Target: Knr4/Smi1-like domain-containing protein from Actinomycetes

Target sequence: MMTGMNTEACDPAELAALREIFASRSEALPPIGSDAVRSFEAEHGILLPEPYRTFVAEVCDGLRAGPPYYGLLPLTQTPDDWDSGGPERLLAEPFPLTAAWLWEAEGDEAALSEQEFEDRTAPVYDHGSLLLGTDGCGMYWHLIVTGPQRGHVWLIDENCAIPFGTRPGTCLMPGTPGFSGWVTRWAQGRSWFADA

Starting minibinder: MRRDFEKLSDEEQVEFLRNNKDGWDFDPQEFVRILLKLLRKGLISPEELIELLENYLENNGNPADEDQVNPIIEKAAFIIELFFK

The two are predicted to dock like this:
């Protein structure tokens, strides 16, 4: 007998850390429950990565205090200034990057038409991620839900796309990759960009 | 004026930014892009990039608590370490 069960387990230590961080936050929005999560997943044809999936189902679905600076968005909400022009995002299409990318570091970007540049960059914004929130100044934090970077948190703005956290063989932001590590650094008052 | 700035050569852009540190019309990420271009071309140093960005934000950015490091500054410093050092 084959089952359609979700086999990705939520790490109990990660979930416990998230519960502890949000336990005393009276302004935290209530969790939405497993049924709402499953409805969202069915609507978009995705499976949310853990521990975020269990977090919004059981712990919290948003907090105006953060993270990031302007608040953690509810699962179904996008910032007021986000303009996709169609369905909120293409969550089931894979996020295209696996390594940090600086748009202006491309050696031949001066030869690209405006349309060619848009075609190369639009999937970075539109495919396979949901918005966690903004630090302002056009800087957005994304949770990758589809593609090779599923479960990772990325900073994405007009200039760059950079994965959060330290990984073997790469020079990346400090901290433990993933949603819980990202939240934990914020809760400790530590910078996502430096250990100092 | 932003339109006039775009007509300048890269070297002229550097001189203009050095001599006119007030009243910029750029949005913050557009200004970061300009500074990263000039850094990549060797026309400014990493230290000057940060100084110009700090001056820009002080004169044209959102009001901020004096005790807070602006996250765009932190990001710029990180980009320099990752891509330019």
């Amino acid at each position: 007998m084959m089952t359609g069960m979700n086999t990705e387990a939520c790490d109990p230590a990660e979930l416990a850390a998230l519960r502890e961080i949000f336990a005393s936050r009276s302004e935290a929005l209530p969790p939405i429950g497993s049924d709402a999560v499953r409805s969202f997943e069915a609507e978009h044809g995705i499976l949310l990565p853990e521990p975020y999936r269990t977090f919004v189902a059981e712990v919290c679905d948003g907090l105006r205090a953060g993270p990031p600076y302007y608040g953690l968005l509810p699962l179904t909400q996008t910032p007021d200034d986000w303009d996709s022009g169609g369905p909120e995002r293409l969550l089931a299409e894979p996020f295209p990057l696996t390594a940090a990318w600086l748009w202006e570091a491309e050696g031949d970007e001066a030869a690209l038409s405006e349309q060619e540049f848009e075609d190369r960059t639009a999937p970075v914004y539109d495919h396979g991620s949901l918005l966690l929130g903004t630090d302002g100044c056009g800087m957005y934090w994304h949770l990758i839900v589809t593609g090779p970077q599923r479960g990772h948190v990325w900073l994405i703005d007009e200039n760059c796309a950079i994965p959060f956290g330290t990984r073997p063989g790469t020079c990346l932001m400090p901290g433990t990759p993933g949603f819980s590590g990202w939240v934990t650094r914020w809760a400790q008052g530590r910078s996502w960009f430096a250990d100092a | 004026m932003r339109r006039d700035f775009e007509k300048l050569s890269d070297e002229e852009q550097v001189e203009f930014l050095r001599n006119n540190k007030d009243g910029w019309d750029f949005d913050p990420q557009e200004f970061v892009r300009i500074l990263l271009k000039l850094l990549r071309k060797g026309l400014i140093s990493p230290e000057e990039l940060i100084e110009l960005l700090e001056n820009y934000l002080e004169n044209n950015g959102n009001p901020a608590d004096e005790d807070q490091v602006n996250p765009i500054i932190e990001k710029a410093a990180f980009i320099i370490e990752l891509f330019f050092k």

All structures and binding effects here are computer predictions, not measurements.

## Variant 1

Problem: The binder's Arg40 bonds to the target's Glu104 backbone and Glu109, while Lys75 pairs with Asp157 and lies against Met139, Leu155 and Phe193. What does Arg40→Val/Lys75→Ile do?

Solution: The variant is expected to be a weaker binder, and the starting design remains the incumbent. The pose shifts, with Val40 touching the target's Glu104 and Asn159, and Ile75 touching Asp135, Met139 and Phe193. Losing both salt bridges is a likely cause.

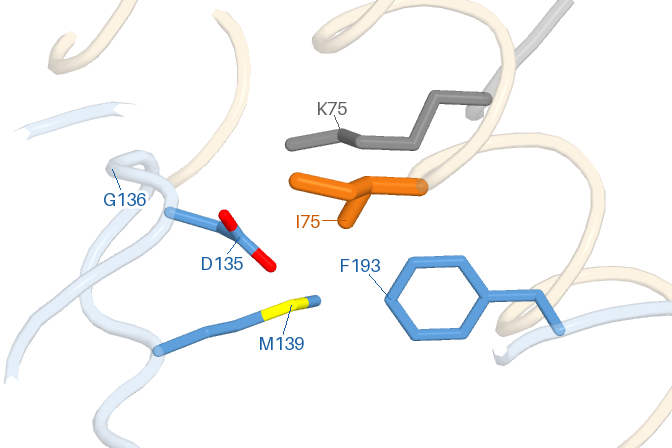
Lys75→Ile near target Asp135, Met139 and Phe193, with the old binder overlaid on the new pose (old side chain gray, new orange, target residues blue). Each close-up shows one of several predicted models, with close polar atoms joined by dashes; the text follows the consensus of the predictions, so the two can differ.

## Variant 2

Problem: What follows from Pro28→Ala/Arg40→Leu/Gln68→Asn/Glu74→Ile? On the target, Pro28 touches Cys137, Arg40 holds Glu104 and Glu109, Gln68 grazes Tyr69, and Glu74 hydrogen-bonds to Ser191.

Solution: A much weaker binder is expected, with no reliable placement on the target. Leucine and isoleucine cannot make the polar bonds they replace, which may contribute.

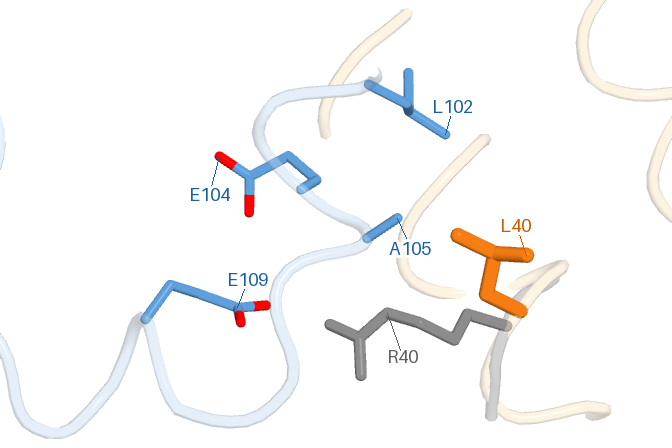
Arg40→Leu, overlaid on the earlier pose, near target Glu104 and Glu109.

## Variant 3

Problem: The binder's Gln29 and Arg33 hydrogen-bond to the target's Cys137, Glu158 and Asn159. Phe78 rests on Ile162, Leu172, Met173 and Phe193, and Phe83 on Ala100, Trp101 and Leu102. How does Gln29→Ile/Arg33→Asp/Phe78→Met/Phe83→Tyr fare?

Solution: It is expected to bind far more weakly, and its pose is uncertain. Asp33 may be repelled by the target's Glu104 and Glu158, but two hydrophobic contacts change as well.

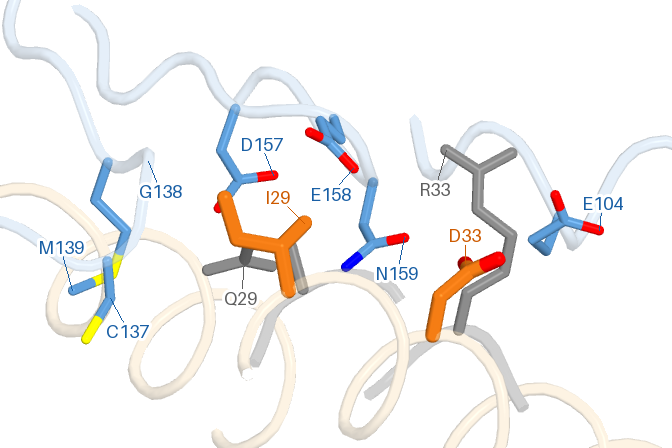
Gln29→Ile/Arg33→Asp, overlaid on the earlier pose, near target Glu104, Cys137, Glu158 and Asn159.

## Variant 4

Problem: What about Arg40→Ile/Ile72→Val/Glu74→Asp/Phe78→Leu? Arg40 pairs with the target's Glu109, Ile72 brushes Cys137 and Met139, Glu74 bonds to Ser191, and Phe78 covers the patch around Phe193.

Solution: Expected binding falls sharply, and no dependable pose emerges. All four side chains shrink, so they may fall short of their former partners.

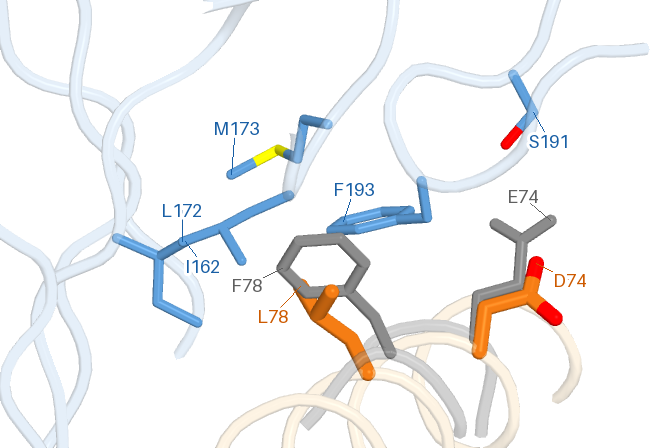
Phe78→Leu/Glu74→Asp beside target Ile162, Leu172, Ser191 and Phe193.

## Variant 5

Problem: The binder's Asp27 sits near the target's like-charged Glu158, Arg33 contacts Glu104 and Glu158, and Phe84 touches Leu102. What is the effect of Asp27→Asn/Arg33→Leu/Phe84→Leu?

Solution: This is expected to be a much weaker binder, without a trustworthy pose. Any relief of repulsion at position 27 seems outweighed by losing the arginine, the aromatic ring, or both.

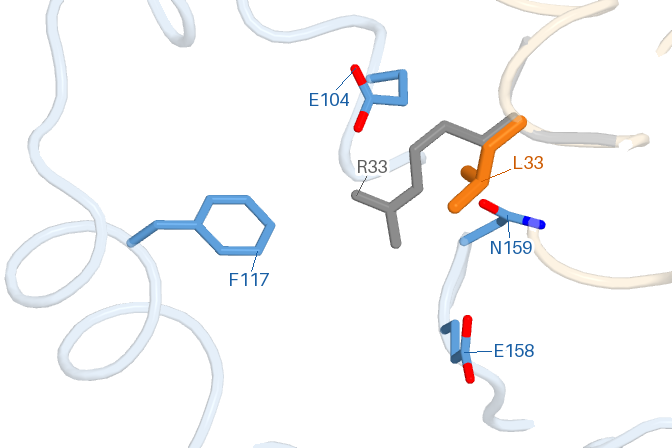
Arg33→Leu, overlaid on the earlier pose, near target Glu104 and Glu158.

## Variant 6

Problem: How does Lys37→Arg/Gln68→Glu/Lys75→Tyr compare? Lys37 has no stable partner, Gln68 skims the target's Tyr69, and Lys75 reaches past Met139, Leu155 and Phe193 to Asp157.

Solution: The variant is expected to be a stronger binder and becomes the incumbent. Arg37 meets the target's Glu104, and Glu68 settles against Tyr69. Tyr75 keeps the lysine's neighbors, adds Cys160 and hydrogen-bonds to Asp157. A ring with a polar tip plausibly suits this hydrophobic site with an acidic edge, though all three mutations may contribute.

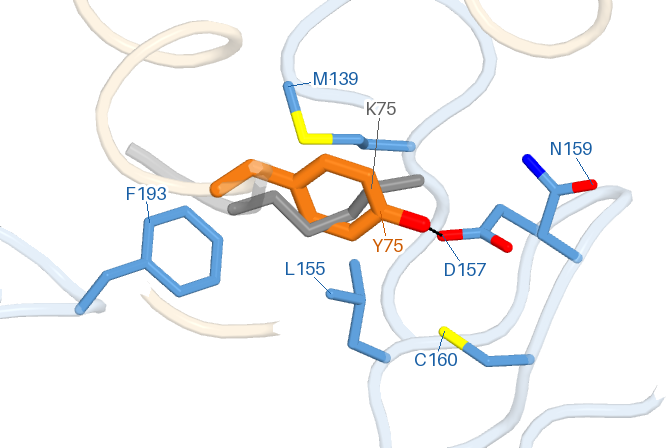
Lys75→Tyr among target Met139, Leu155, Asp157, Cys160 and Phe193.

## Variant 7

Problem: The binder's Tyr75 bonds to the target's Asp157, and both it and Phe78 lean on Phe193. What happens with Tyr75→Phe/Phe78→Ile?

Solution: The expectation is a far weaker binder that cannot be placed reliably. Phe75 lacks the bonding hydroxyl and Ile78 the broad ring, and either loss could be responsible.

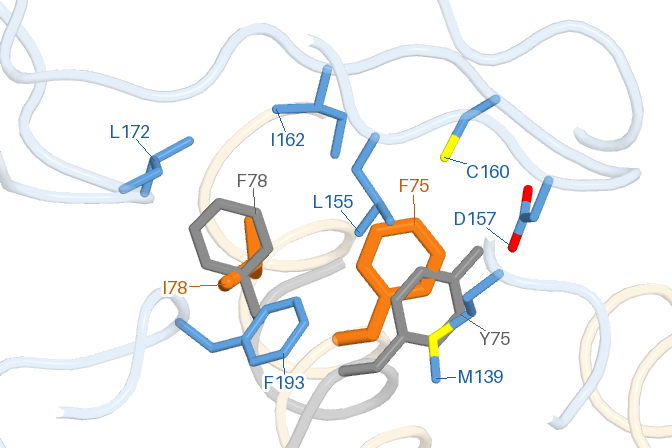
Tyr75→Phe/Phe78→Ile beside target Asp157, Ile162, Leu172 and Phe193.

## Variant 8

Problem: What comes of Pro28→Arg/Glu68→Asp/Phe78→Leu/Phe83→Tyr? Pro28 touches the target's Cys137, Glu68 touches Tyr69, and the phenylalanines cover the patches around Leu172 and Leu102.

Solution: Binding is expected to be much weaker, and the pose is unresolved. A smaller residue at 78 and an added hydroxyl at 83 may fit these nonpolar surfaces poorly.

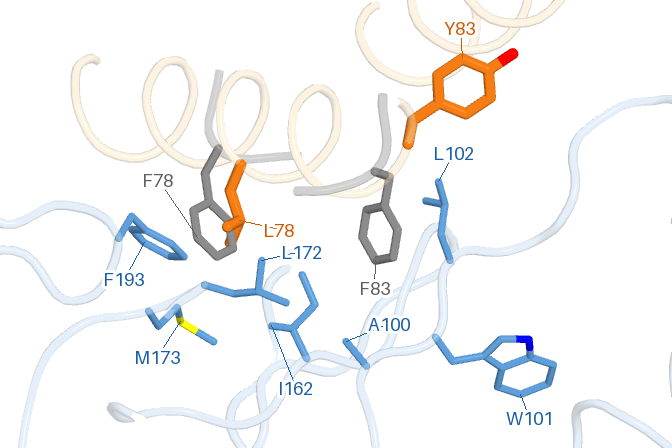
Phe78→Leu/Phe83→Tyr beside target Trp101, Leu102, Leu172 and Phe193.

## Variant 9

Problem: The binder's Val32 grazes the target's Asn159, Glu74 bonds to Ser191, and Phe78 and Phe83 lie against Phe193 and Trp101, respectively. Where does Val32→Glu/Glu74→Trp/Phe78→Tyr/Phe83→Ile lead?

Solution: It yields what is expected to be a far weaker binder, with no convincing pose. Keeping a ring at 78 is not enough in this combination, perhaps because the bulkier Trp74 and Tyr78 crowd the site.

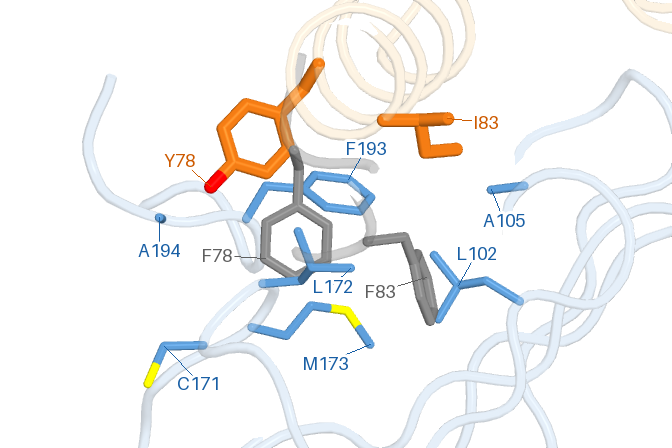
Phe78→Tyr/Phe83→Ile beside target Leu102, Leu172, Met173 and Phe193.

## Variant 10

Problem: What does Asp22→Val/Pro71→Arg change? Asp22 makes no lasting contact, and Pro71 only brushes the target's Met139 and Phe193.

Solution: A stronger binder is expected, and it takes over as incumbent. Arg71 lies against the target's Tyr69 and Met139 and engages Asp135 through a salt bridge and a backbone hydrogen bond. The binder's Asp65 and Glu68 also gain hydrogen bonds to the target's Tyr69 and Tyr70. Val22 has no steady partner, so the arginine's reach and charge are the likelier explanation.

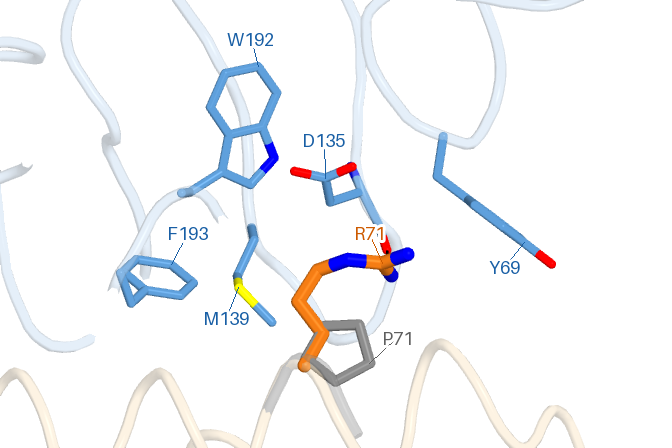
Pro71→Arg beside target Tyr69, Asp135 and Met139.

## Variant 11

Problem: The binder's Asp25 has no regular partner, Gln29 bonds to the target's Cys137 and Asn159, Glu68 bonds to Tyr70, and Ile79 touches Leu102 and Cys160. How does Asp25→Gly/Gln29→Met/Glu68→Asp/Ile79→Val perform?

Solution: Expected to be a stronger binder, this variant is the new incumbent. Gly25 remains unengaged, Met29 rests on the target's Asp157 and Glu158 without the old hydrogen bonds, Asp68 still holds Tyr70, and Val79 keeps Leu102. The binder's Arg33, Arg40 and Phe83 pick up Asn159, Ala105 and Ile162, respectively. The fit may improve overall, but the contacts offer no clear explanation.

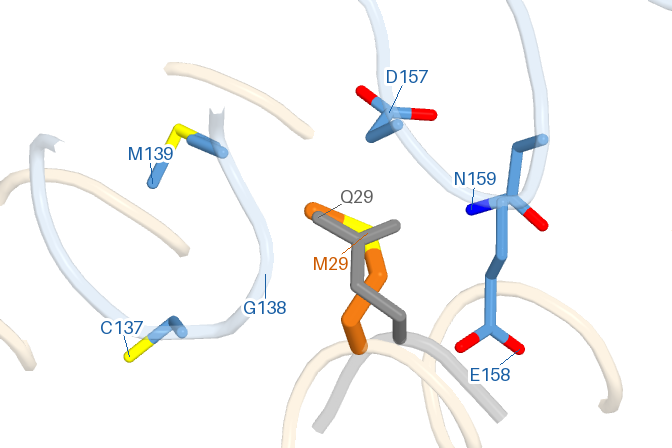
Gln29→Met beside target Cys137, Asp157, Glu158 and Asn159.

## Variant 12

Problem: What results from Leu36→Tyr/Asp65→Pro/Asp67→Glu/Ile72→Leu? Leu36 touches the target's Asn159, both aspartates bond to Tyr69, and Ile72 touches Cys137.

Solution: Expected binding is about the same, so the incumbent stays. Tyr36 adds the target's Leu102 and Leu72 adds Met139. Glu67 keeps its bond to Tyr69, while Pro65 loses its own. Gains and losses may cancel.

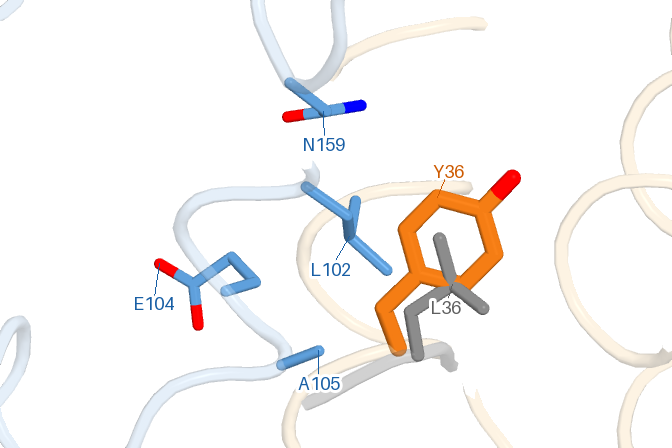
Leu36→Tyr beside target Leu102 and Asn159.

## Variant 13

Problem: The binder's Leu8 has no steady partner, Pro63 touches the target's Cys137, Asp68 bonds to Tyr70, and Tyr75 fills the site beside Asp157. What does Leu8→Met/Pro63→Gly/Asp68→Glu/Tyr75→Asn do?

Solution: The variant is expected to be a much weaker binder. Met8 and Gly63 make no stable contact, and Glu68 keeps the target's Tyr70 while adding Gly136 and Cys137. Asn75 still bonds to Asp157 but loses Leu155, Cys160 and Phe193. The hydrogen bond alone seems insufficient, although a more flexible loop at Gly63 could also hurt.

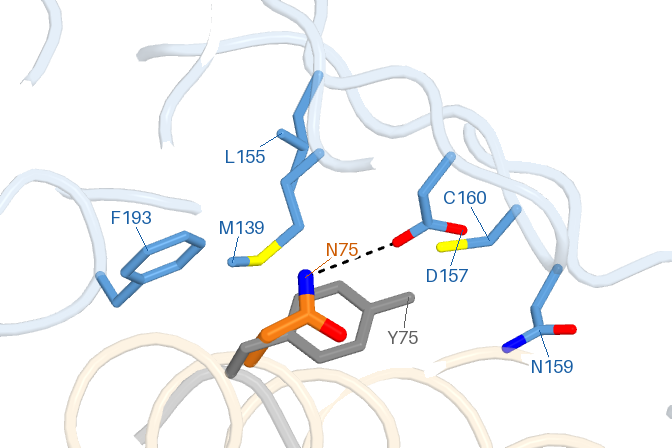
Tyr75→Asn among target Met139, Leu155, Asp157 and Phe193.

## Variant 14

Problem: How does Asp68→Asn/Arg71→Asp turn out? Asp68 bonds to the target's Tyr70, and Arg71 contacts Tyr69, Asp135 and Met139.

Solution: Weaker binding is expected. Asn68 keeps the hydrogen bond, but Asp71 merely skims the target's Met139 and Phe193, and neighboring binder residues lose contacts with Tyr69 and Cys137. A short acid probably makes a poor partner for Asp135.

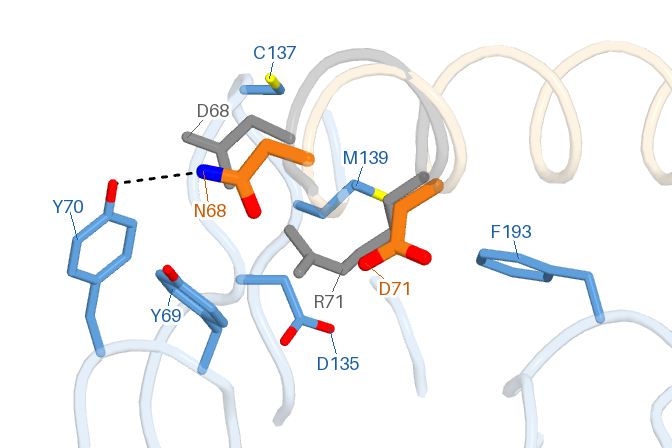
Arg71→Asp/Asp68→Asn near target Tyr69, Tyr70 and Asp135.

## Variant 15

Problem: The binder's Ala64 has no fixed partner, while Asp67 and Asp68 bond to the target's Tyr69 and Tyr70. What follows from Ala64→Ile/Asp67→Glu/Asp68→Glu?

Solution: The variant is expected to be a comparable binder and is not carried forward. Ile64 gains the target's Cys137 as the binder's Pro63 loses it. Glu67 touches Tyr69 without bonding, and Glu68 retains the Tyr70 bond. This region appears to accept several arrangements.

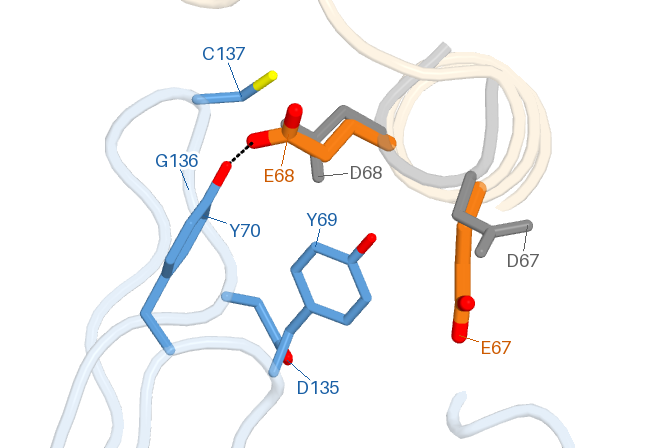
Asp68→Glu/Asp67→Glu beside target Tyr69 and Tyr70.

## Variant 16

Problem: What about Asn19→Glu/Ile72→Leu? Asn19 makes no consistent contact, and Ile72 rests on the target's Cys137.

Solution: Little change in binding is expected, and the incumbent stands. Glu19 finds no partner. Leu72 adds the target's Met139, while the binder's Val79 loses Leu102. Either hydrophobic isomer seems adequate at 72.

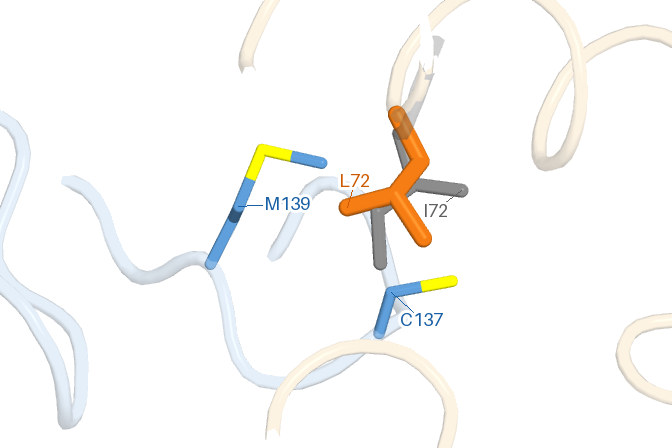
Ile72→Leu beside target Cys137 and Met139.

## Variant 17

Problem: The binder's Pro28 touches the target's Cys137, Phe78 covers Ile162, Leu172, Met173 and Phe193, and Phe83 covers Ala100, Trp101, Leu102 and Ile162. How does Pro28→Arg/Phe78→Lys/Phe83→Leu fare?

Solution: A far weaker binder is expected. Arg28 keeps the target's Cys137. Lys78 gains a salt bridge to Asp195 and a bond to the Leu172 backbone but gives up Ile162 and Met173, and Leu83 retains only Leu102. The new polar bonds apparently cannot repay the lost hydrophobic packing.

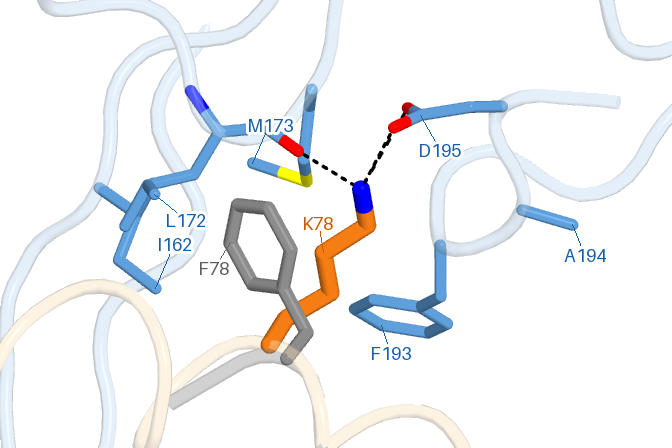
Phe78→Lys beside target Leu172, Phe193 and Asp195.

## The best design

Variant 11 is the best overall, with a confidently modelled interface, and is expected to be a much stronger binder than the starting design. It carries Asp22→Val/Asp25→Gly/Gln29→Met/Lys37→Arg/Gln68→Asp/Pro71→Arg/Lys75→Tyr/Ile79→Val.

Final sequence: MRRDFEKLSDEEQVEFLRNNKVGWGFDPMEFVRILLRLLRKGLISPEELIELLENYLENNGNPADEDDVNRIIEYAAFVIELFFK

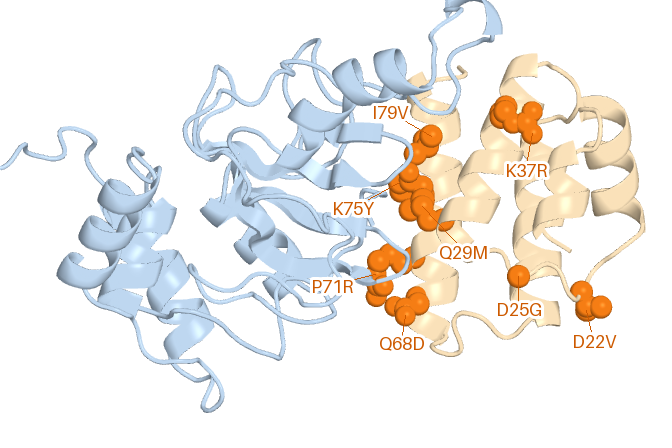
The final complex, with the target pale blue, the binder pale orange and side chains that differ from the start as orange spheres.

## What this target wants

Because mutations always come in groups, each preference is an inference. The predictions favor an aromatic core on the binder: Phe78 against the target's Ile162, Leu172, Met173 and Phe193, Phe83 against Ala100, Trp101 and Leu102, and Tyr75 combining hydrophobic packing with a hydrogen bond to Asp157. Every variant that replaces Phe78 fares far worse, and Phe83 is never changed without it.

Around that core, the predictions favor binder arginines facing acidic parts of the target: Arg71 at Asp135, Arg33 at Glu158 and Arg40 by the loop containing Glu104. They also favor keeping Glu74 for the target's Ser191, and hydrogen-bonding residues at binder positions 65, 67 and 68 for its Tyr69 and Tyr70. There is some latitude here: Asp or Glu serves at 68, as does Ile or Leu at 72.

The changes to avoid, on these predictions, are acids at binder positions 33 and 71, aliphatic replacements for Arg33 or Arg40, a tyrosine at 75 stripped of its ring or hydroxyl, and giving up the phenylalanines' packing for new polar bonds.